A Minibinder Against a DUF721 Domain-Containing Protein

The surface covered by the starting binder ran from a helix and loop near the target's N-terminus, across several strands, to its C-terminal tail. The target was a DUF721 domain-containing protein from Actinomycetota, possibly a single domain of it, and the binder was a helical miniprotein of 64 residues. Everything said here about structures and binding comes from computed predictions, not from measurement.

Target sequence: MNREPEKINPNNNSLGINFKNSKKIENYITNSHYKWAEDVVAGPVLGDTLVVYVDNSRVKKIVQLDEQNLLINIEKNTKISLKNIDIQISNLKQ

Starting binder: MSHEEMYERAREFLKKHGYSKKEREDVVRHLKEDDGLLFAFNRFIGEGNDDLAEQIADYLLSLN

A model of the two together, with the target as the first chain:
């Protein structure tokens, strides 16, 4: 089935995955000083939202408490401006 | 869902959407090296967001 191409605004990546920014932010989080950094898996950037995967609701709450600080530090260190973090629970060990 | 179940679900999705056997093997190989994209791929398949799942697959094939 052929889909019509979506219009692409040169200044708008909100309709898809920004793989370049996803990798920059993944690298930032991996090298950050957040105590929870090794307990999460950074997912893709979808528009202005970063997806973050966590093992359980306890880690989810810890990351949620740091959300605004994380968004500020991401922008400071990568120049990427995000609006929020979508925290998803998944089984990271299997 | 285990990692192995996610890889199998990925293979089934890719076959359904016209990816060749070589392409499917290459995508799965890349997914084994990137859990963030694996979890996103699995989520998008489960949500029926075929476009975003295919964006991940096509990106991974571009890394070959």
């Amino acid at each position: 089935m052929n889909r019509e191409p979506e219009k692409i605004n040169p200044n708008n990546n909100s309709l898809g995955i920004n793989f370049k920014n996803s990798k920059k932010i993944e690298n930032y989080i991996t090298n950050s000083h957040y105590k929870w950094a090794e307990d999460v898996v950074a997912g893709p950037v979808l528009g202005d939202t970063l997806v973050v995967y966590v093992d359980n609701s306890r880690v989810k709450k810890i990351v949620q408490l740091d959300e605004q600080n994380l968004l500020i530090n991401i922008e400071k260190n990568t120049k990427i401006s995000l609006k929020n973090i979508d925290i998803q629970i998944s089984n990271l060990k299997q | 869902m285990s990692h192995e179940e996610m890889y199998e679900r990925a293979r089934e999705f890719l076959k359904k959407h016209g990816y060749s056997k070589k392409e499917r093997e290459d995508v799965v190989r890349h997914l084994k090296e990137d859990d963030g994209l694996l979890f996103a791929f699995n989520r998008f398949i489960g949500e029926g967001n075929d476009d975003l799942a295919e964006q991940i697959a096509d990106y991974l094939l571009s890394l070959n």

At the start, the binder's third helix, including Phe39 and Ala40, lay against the target's strands, while its fourth helix covered target Ile17 and Phe19. Each mutant was built on the best design so far, the baseline, and compared with it.

The first mutant, A53L, came out far behind in the prediction. Binder Ala53, in the fourth helix, had no lasting contact with the target, and with leucine the complex could not be modelled reliably. The contacts did not explain this.

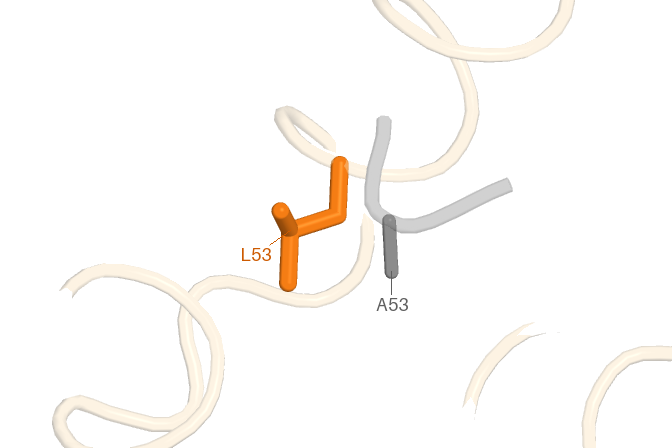
A53L is shown with no target residue near enough to draw; in the close-ups, old side chains are gray, new ones orange and target residues blue. These views use one predicted model apiece and draw its polar contacts as dashes; a bond that most other predictions lack is treated as absent in the text.

With F39W and A40N together, the modelled interface deteriorated sharply. Binder Phe39 had rested against target Val41, Tyr53 and Leu92, while Ala40 touched Pro44 and made a backbone hydrogen bond to Tyr53. The mutant had no dependable placement. Larger side chains may have crowded this patch, but neither change could be blamed individually.

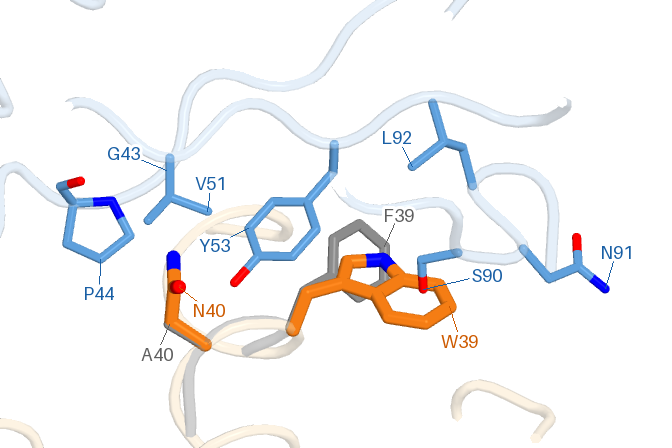
F39W and A40N are laid onto the earlier design's pose, near target Pro44, Val51, Tyr53 and Leu92.

L37V was predicted to be strongly deleterious. Leu37, in the binder's third helix, had reached target Phe19, and valine kept no consistent contact. Valine is shorter and less favorable in helices, and either property could have mattered.

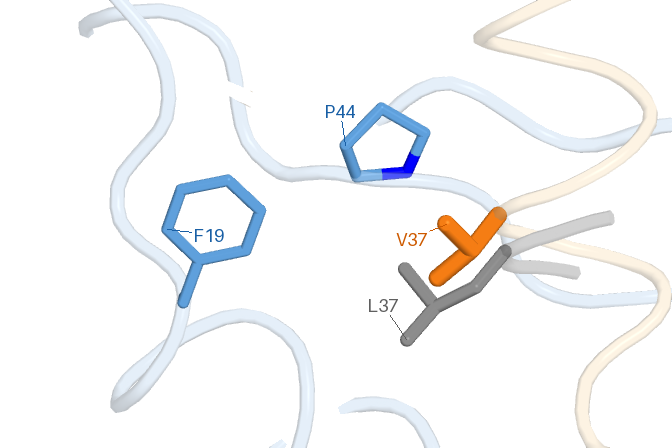
L37V is shown with target Phe19 and Pro44.

L52I came out behind in the prediction. Both side chains met target Ile17 from the fourth helix, but the binder shifted with isoleucine. Since the two are isomers, the cost probably lay in shape, with branching close to the backbone fitting less well.

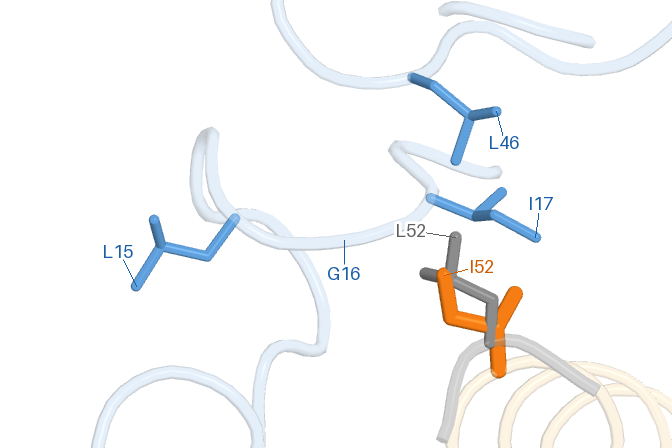
L52I is shown with target Leu15, Gly16, Ile17 and Leu46.

The modelled interface deteriorated with Y59N. Asparagine, like tyrosine, touched target Phe19 from the fourth helix. A small amide offers less nonpolar surface than a ring, which may have mattered in this baseline.

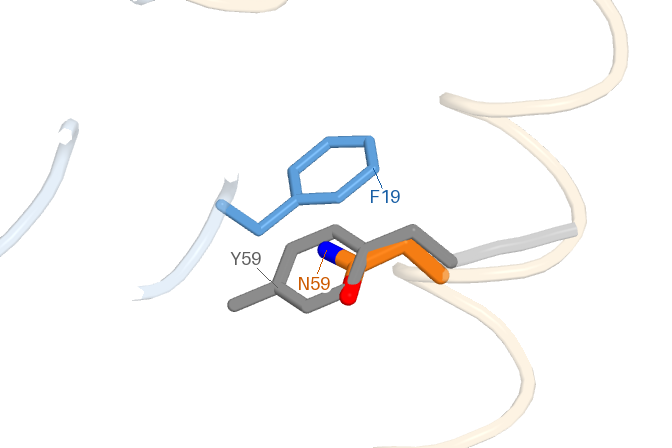
Y59N is shown with target Phe19.

The pair R43V and L52M was predicted to be neutral. Binder Arg43, in the third helix, had formed a salt bridge with target Asp86 and leaned on Gln88; valine met Tyr53 instead. Methionine kept the contact with target Ile17. As the binder shifted, its Ala40 traded the backbone hydrogen bond to Tyr53 for packing, and its His3 stopped resting on target Gln94. Gains and losses may have cancelled.

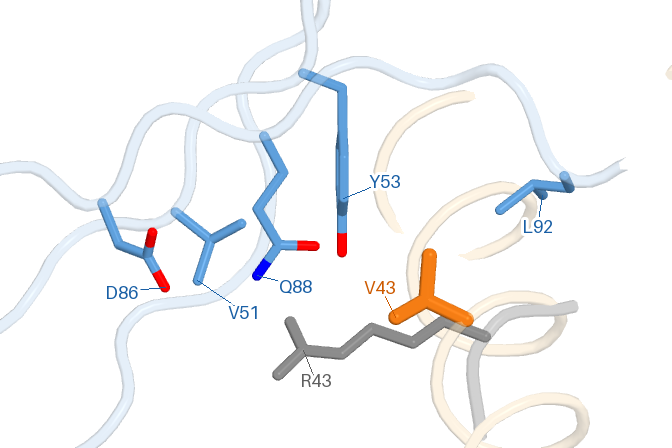
R43V is shown with target Val51, Tyr53, Asp86, Gln88 and Leu92.

L52A was predicted to be deleterious. Where leucine had sat against target Ile17, alanine only grazed it, suggesting that this position needed a longer nonpolar side chain.

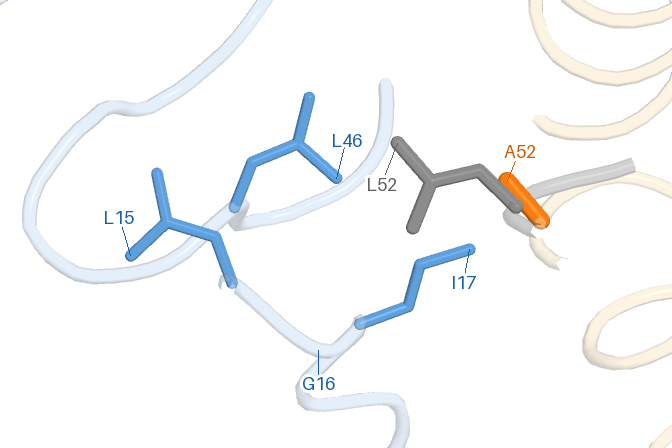
L52A is shown with target Leu15, Gly16, Ile17 and Leu46.

With E54R, the modelled interface improved, and this mutant became the baseline. Neither glutamate nor arginine at this fourth-helix position held a contact with the target. The charge reversal may have acted within the binder, but the contacts offered no explanation.

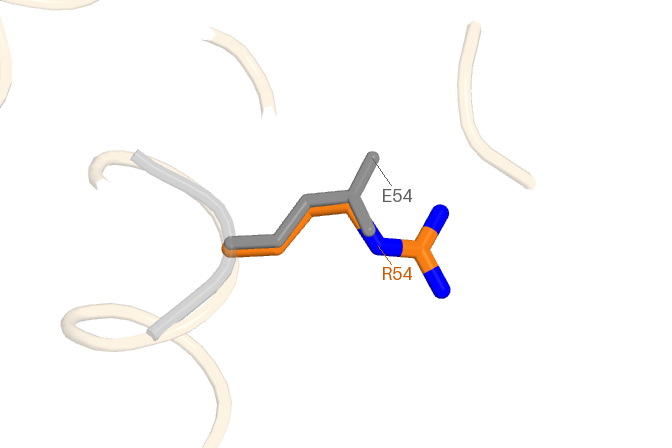
E54R is shown with no target residue near enough to draw.

Q55I came out level in the prediction. In this baseline, binder Gln55 hydrogen-bonded to the backbone of target Leu15 and Ile17 and touched Phe19. Isoleucine kept only the Phe19 contact, so those hydrogen bonds appeared dispensable, at least with a nonpolar replacement.

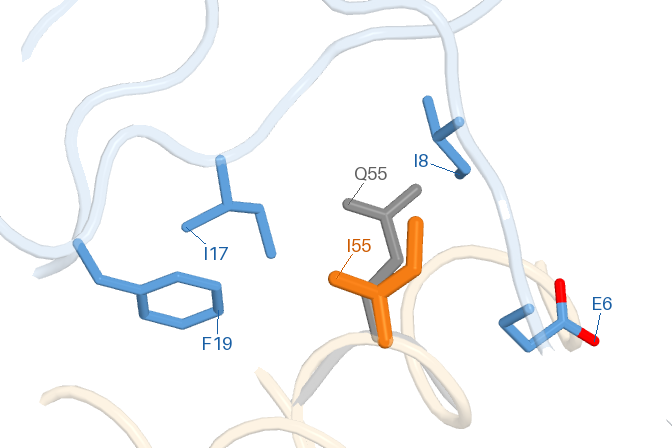
Q55I is shown with target Glu6, Ile8, Ile17 and Phe19, the old binder laid onto the new pose.

R43F was also predicted to be neutral. Phenylalanine gave up the salt bridge to target Asp86 but stayed against Gln88. Elsewhere, binder Leu52 reached target Leu46 and binder Gln55 reached target Glu6. The salt bridge thus seemed replaceable.

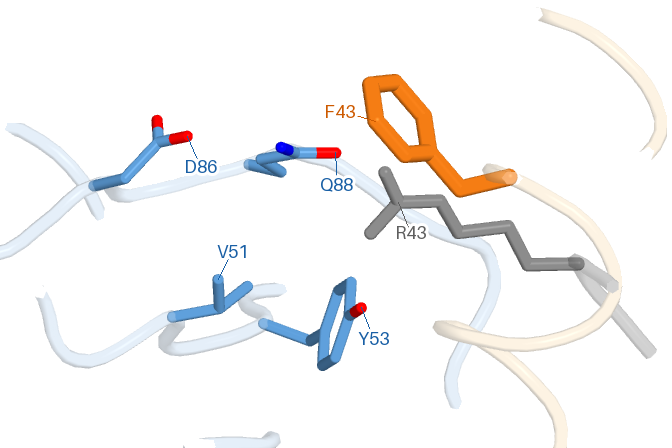
R43F is shown with target Val51, Tyr53, Asp86 and Gln88.

Together, A40Y and R43E came out far behind in the prediction. Tyrosine kept alanine's contacts and added target Leu46 and Val51. Glutamate lost the salt bridge but hydrogen-bonded to target Tyr53 and Gln88, and binder Asp35 settled against target Val41. Despite these additions, the ring may have been too bulky, or the acid poorly placed near target Asp86; the pair could not separate these possibilities.

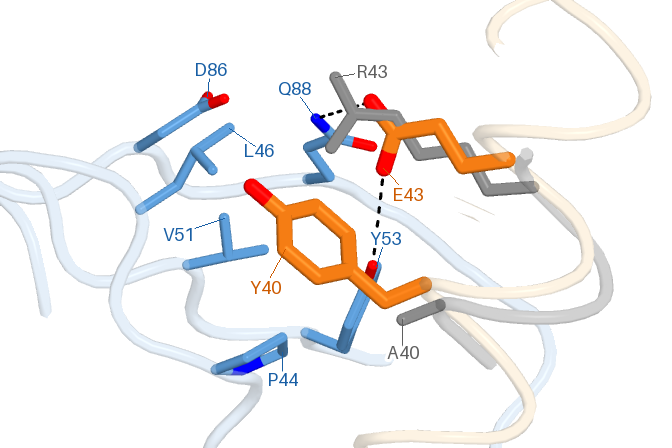
A40Y and R43E are shown with target Pro44, Leu46, Val51, Tyr53, Asp86 and Gln88.

The combination of D35L and D51E was predicted to be beneficial, and both were carried forward. In the third helix, Asp35 had brushed target Val41, and leucine brushed both Val41 and Leu92. In the fourth, Asp51 had no regular partner, while glutamate approached the like-charged target Glu6. Binder His3 gained a hydrogen bond to the backbone of target Asn91, and binder Phe39 reached target Ser90. Removing a charge beside nonpolar residues plausibly helped, though neither change was tested alone.

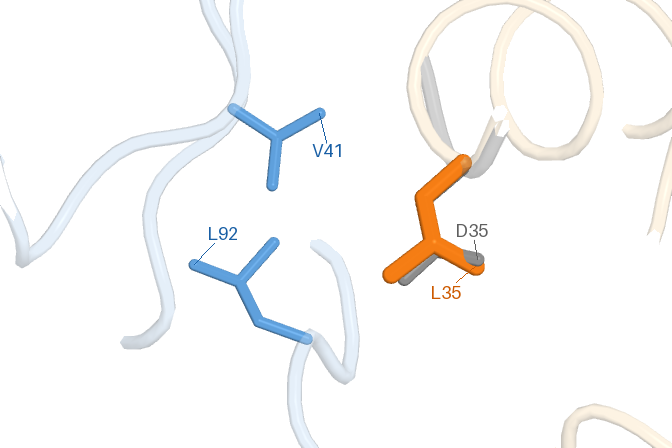
D35L is shown with target Val41 and Leu92, the old binder laid onto the new pose.

A53L, tried on this new baseline, was predicted to be neutral. Neither side chain engaged the target. The earlier heavy penalty therefore seemed specific to the starting design, for reasons the contacts did not reveal.

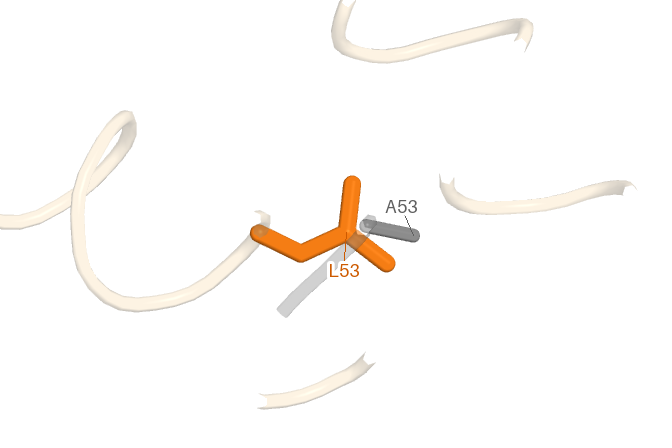
A53L is shown with no target residue close enough to draw.

L35F left the modelled interface about as it was. Like leucine, phenylalanine only skimmed target Val41 and Leu92, so the larger ring apparently found nothing more to fill.

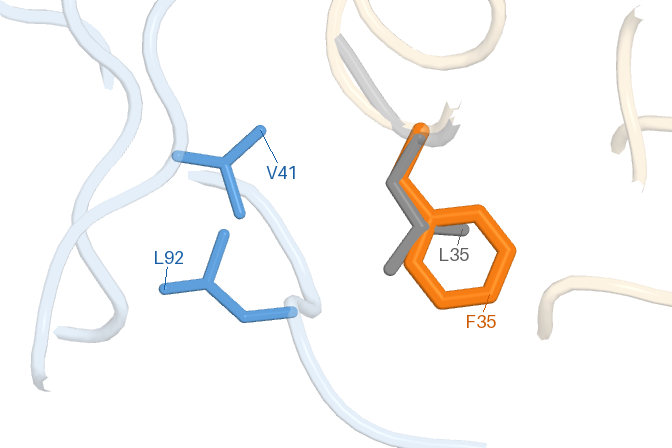
L35F is shown with target Val41 and Leu92.

R43Q came out ahead in the prediction and became the baseline. Glutamine surrendered the salt bridge to target Asp86, stayed against Gln88 and hydrogen-bonded to Tyr53. Binder Ala40 gained packing with target Tyr53, binder Phe44 with target Pro44, and binder Met1 made a backbone hydrogen bond to target Asn91. An uncharged amide may have suited this spot because it could bond to the tyrosine, as phenylalanine and valine could not, without bringing an acid near Asp86.

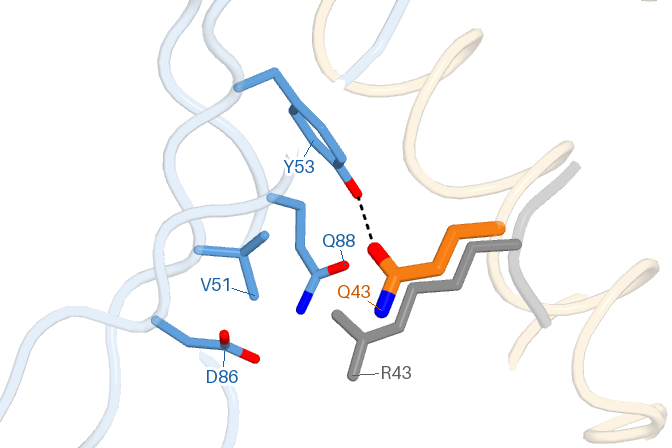
R43Q is shown with target Val51, Tyr53, Asp86 and Gln88.

For F44K, the prediction was essentially unchanged. Phe44, in the binder's third helix, had covered target Pro44 and Leu46, whereas lysine made only glancing contact with Leu46. That packing apparently contributed less than it seemed to.

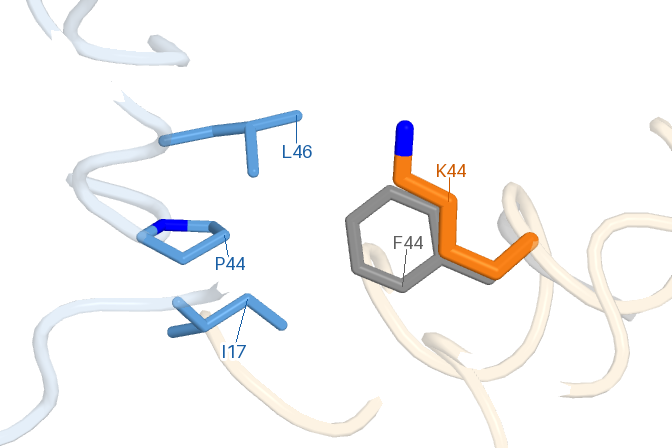
F44K is shown with target Ile17, Pro44 and Leu46.

L35M was predicted to be neutral. Methionine sat more fully against target Val41 than leucine had, but the closer contact brought no computed advantage.

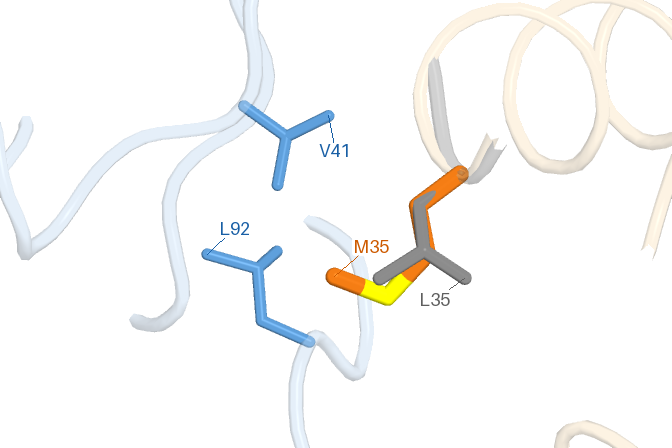
L35M is shown with target Val41 and Leu92.

Y59N, repeated on the current baseline, came out even in the prediction. Both residues again touched target Phe19. The ring was thus no general requirement, and the intervening changes may have made the design less dependent on it.

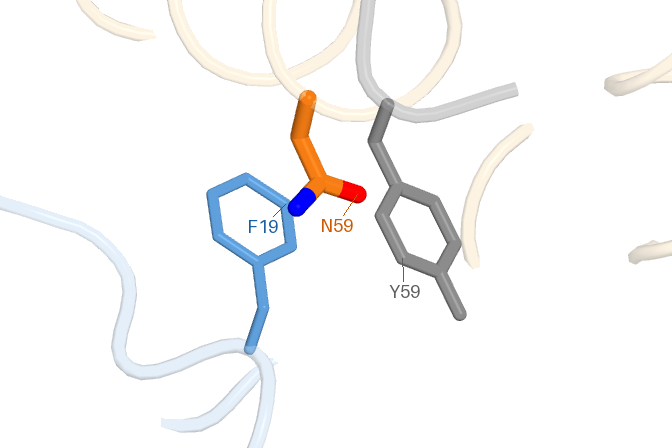
Y59N is shown with target Phe19.

M1Q made no appreciable difference to the modelled interface. The binder's first residue kept its hydrogen bond to target Asn91, as expected for a bond made through the backbone, and binder Phe39 gained contact with Asn91.

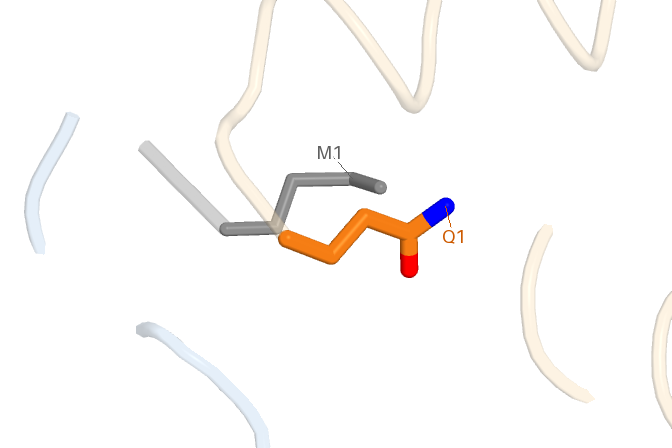
M1Q is shown with no target residue near enough to draw.

The best design overall was the R43Q mutant, which also carried D35L, D51E and E54R. It came out far ahead of the start in the prediction, with a confidently modelled interface.

Final binder: MSHEEMYERAREFLKKHGYSKKEREDVVRHLKEDLGLLFAFNQFIGEGNDELARQIADYLLSLN

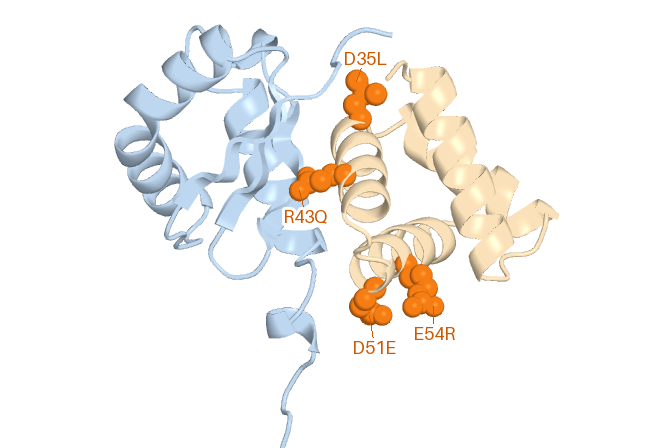
The final complex is shown with the target in pale blue, the binder in pale orange and the side chains that differ from the start as orange spheres.

Taken together, the predictions favored nonpolar cover over two regions of the target. On the strands and the adjoining tail, binder Phe39 and the small Ala40 met target Val41, Pro44, Tyr53 and Leu92, with glutamine the preferred residue at binder position 43, beside target Tyr53 and Gln88. Around target Ile17 and Phe19, the binder used Leu52 and Ile56, and leucine at 52 did better than isoleucine or alanine. Leucine at 37 was strongly favored over valine in the starting design, although it was not among the final contacts.

The predictions also favored arginine at binder position 54 and the pairing of Leu35 with Glu51, where phenylalanine or methionine served about as well at 35. Positions 1, 44 and 55 tolerated the changes tried, while tolerance at 53 and 59 depended on the baseline. What the predictions argued against was shortening Leu37 or Leu52, and either of the pairs that enlarged Ala40. Neither keeping the salt bridge to target Asp86 nor simply adding contacts was a dependable route to better predicted binding.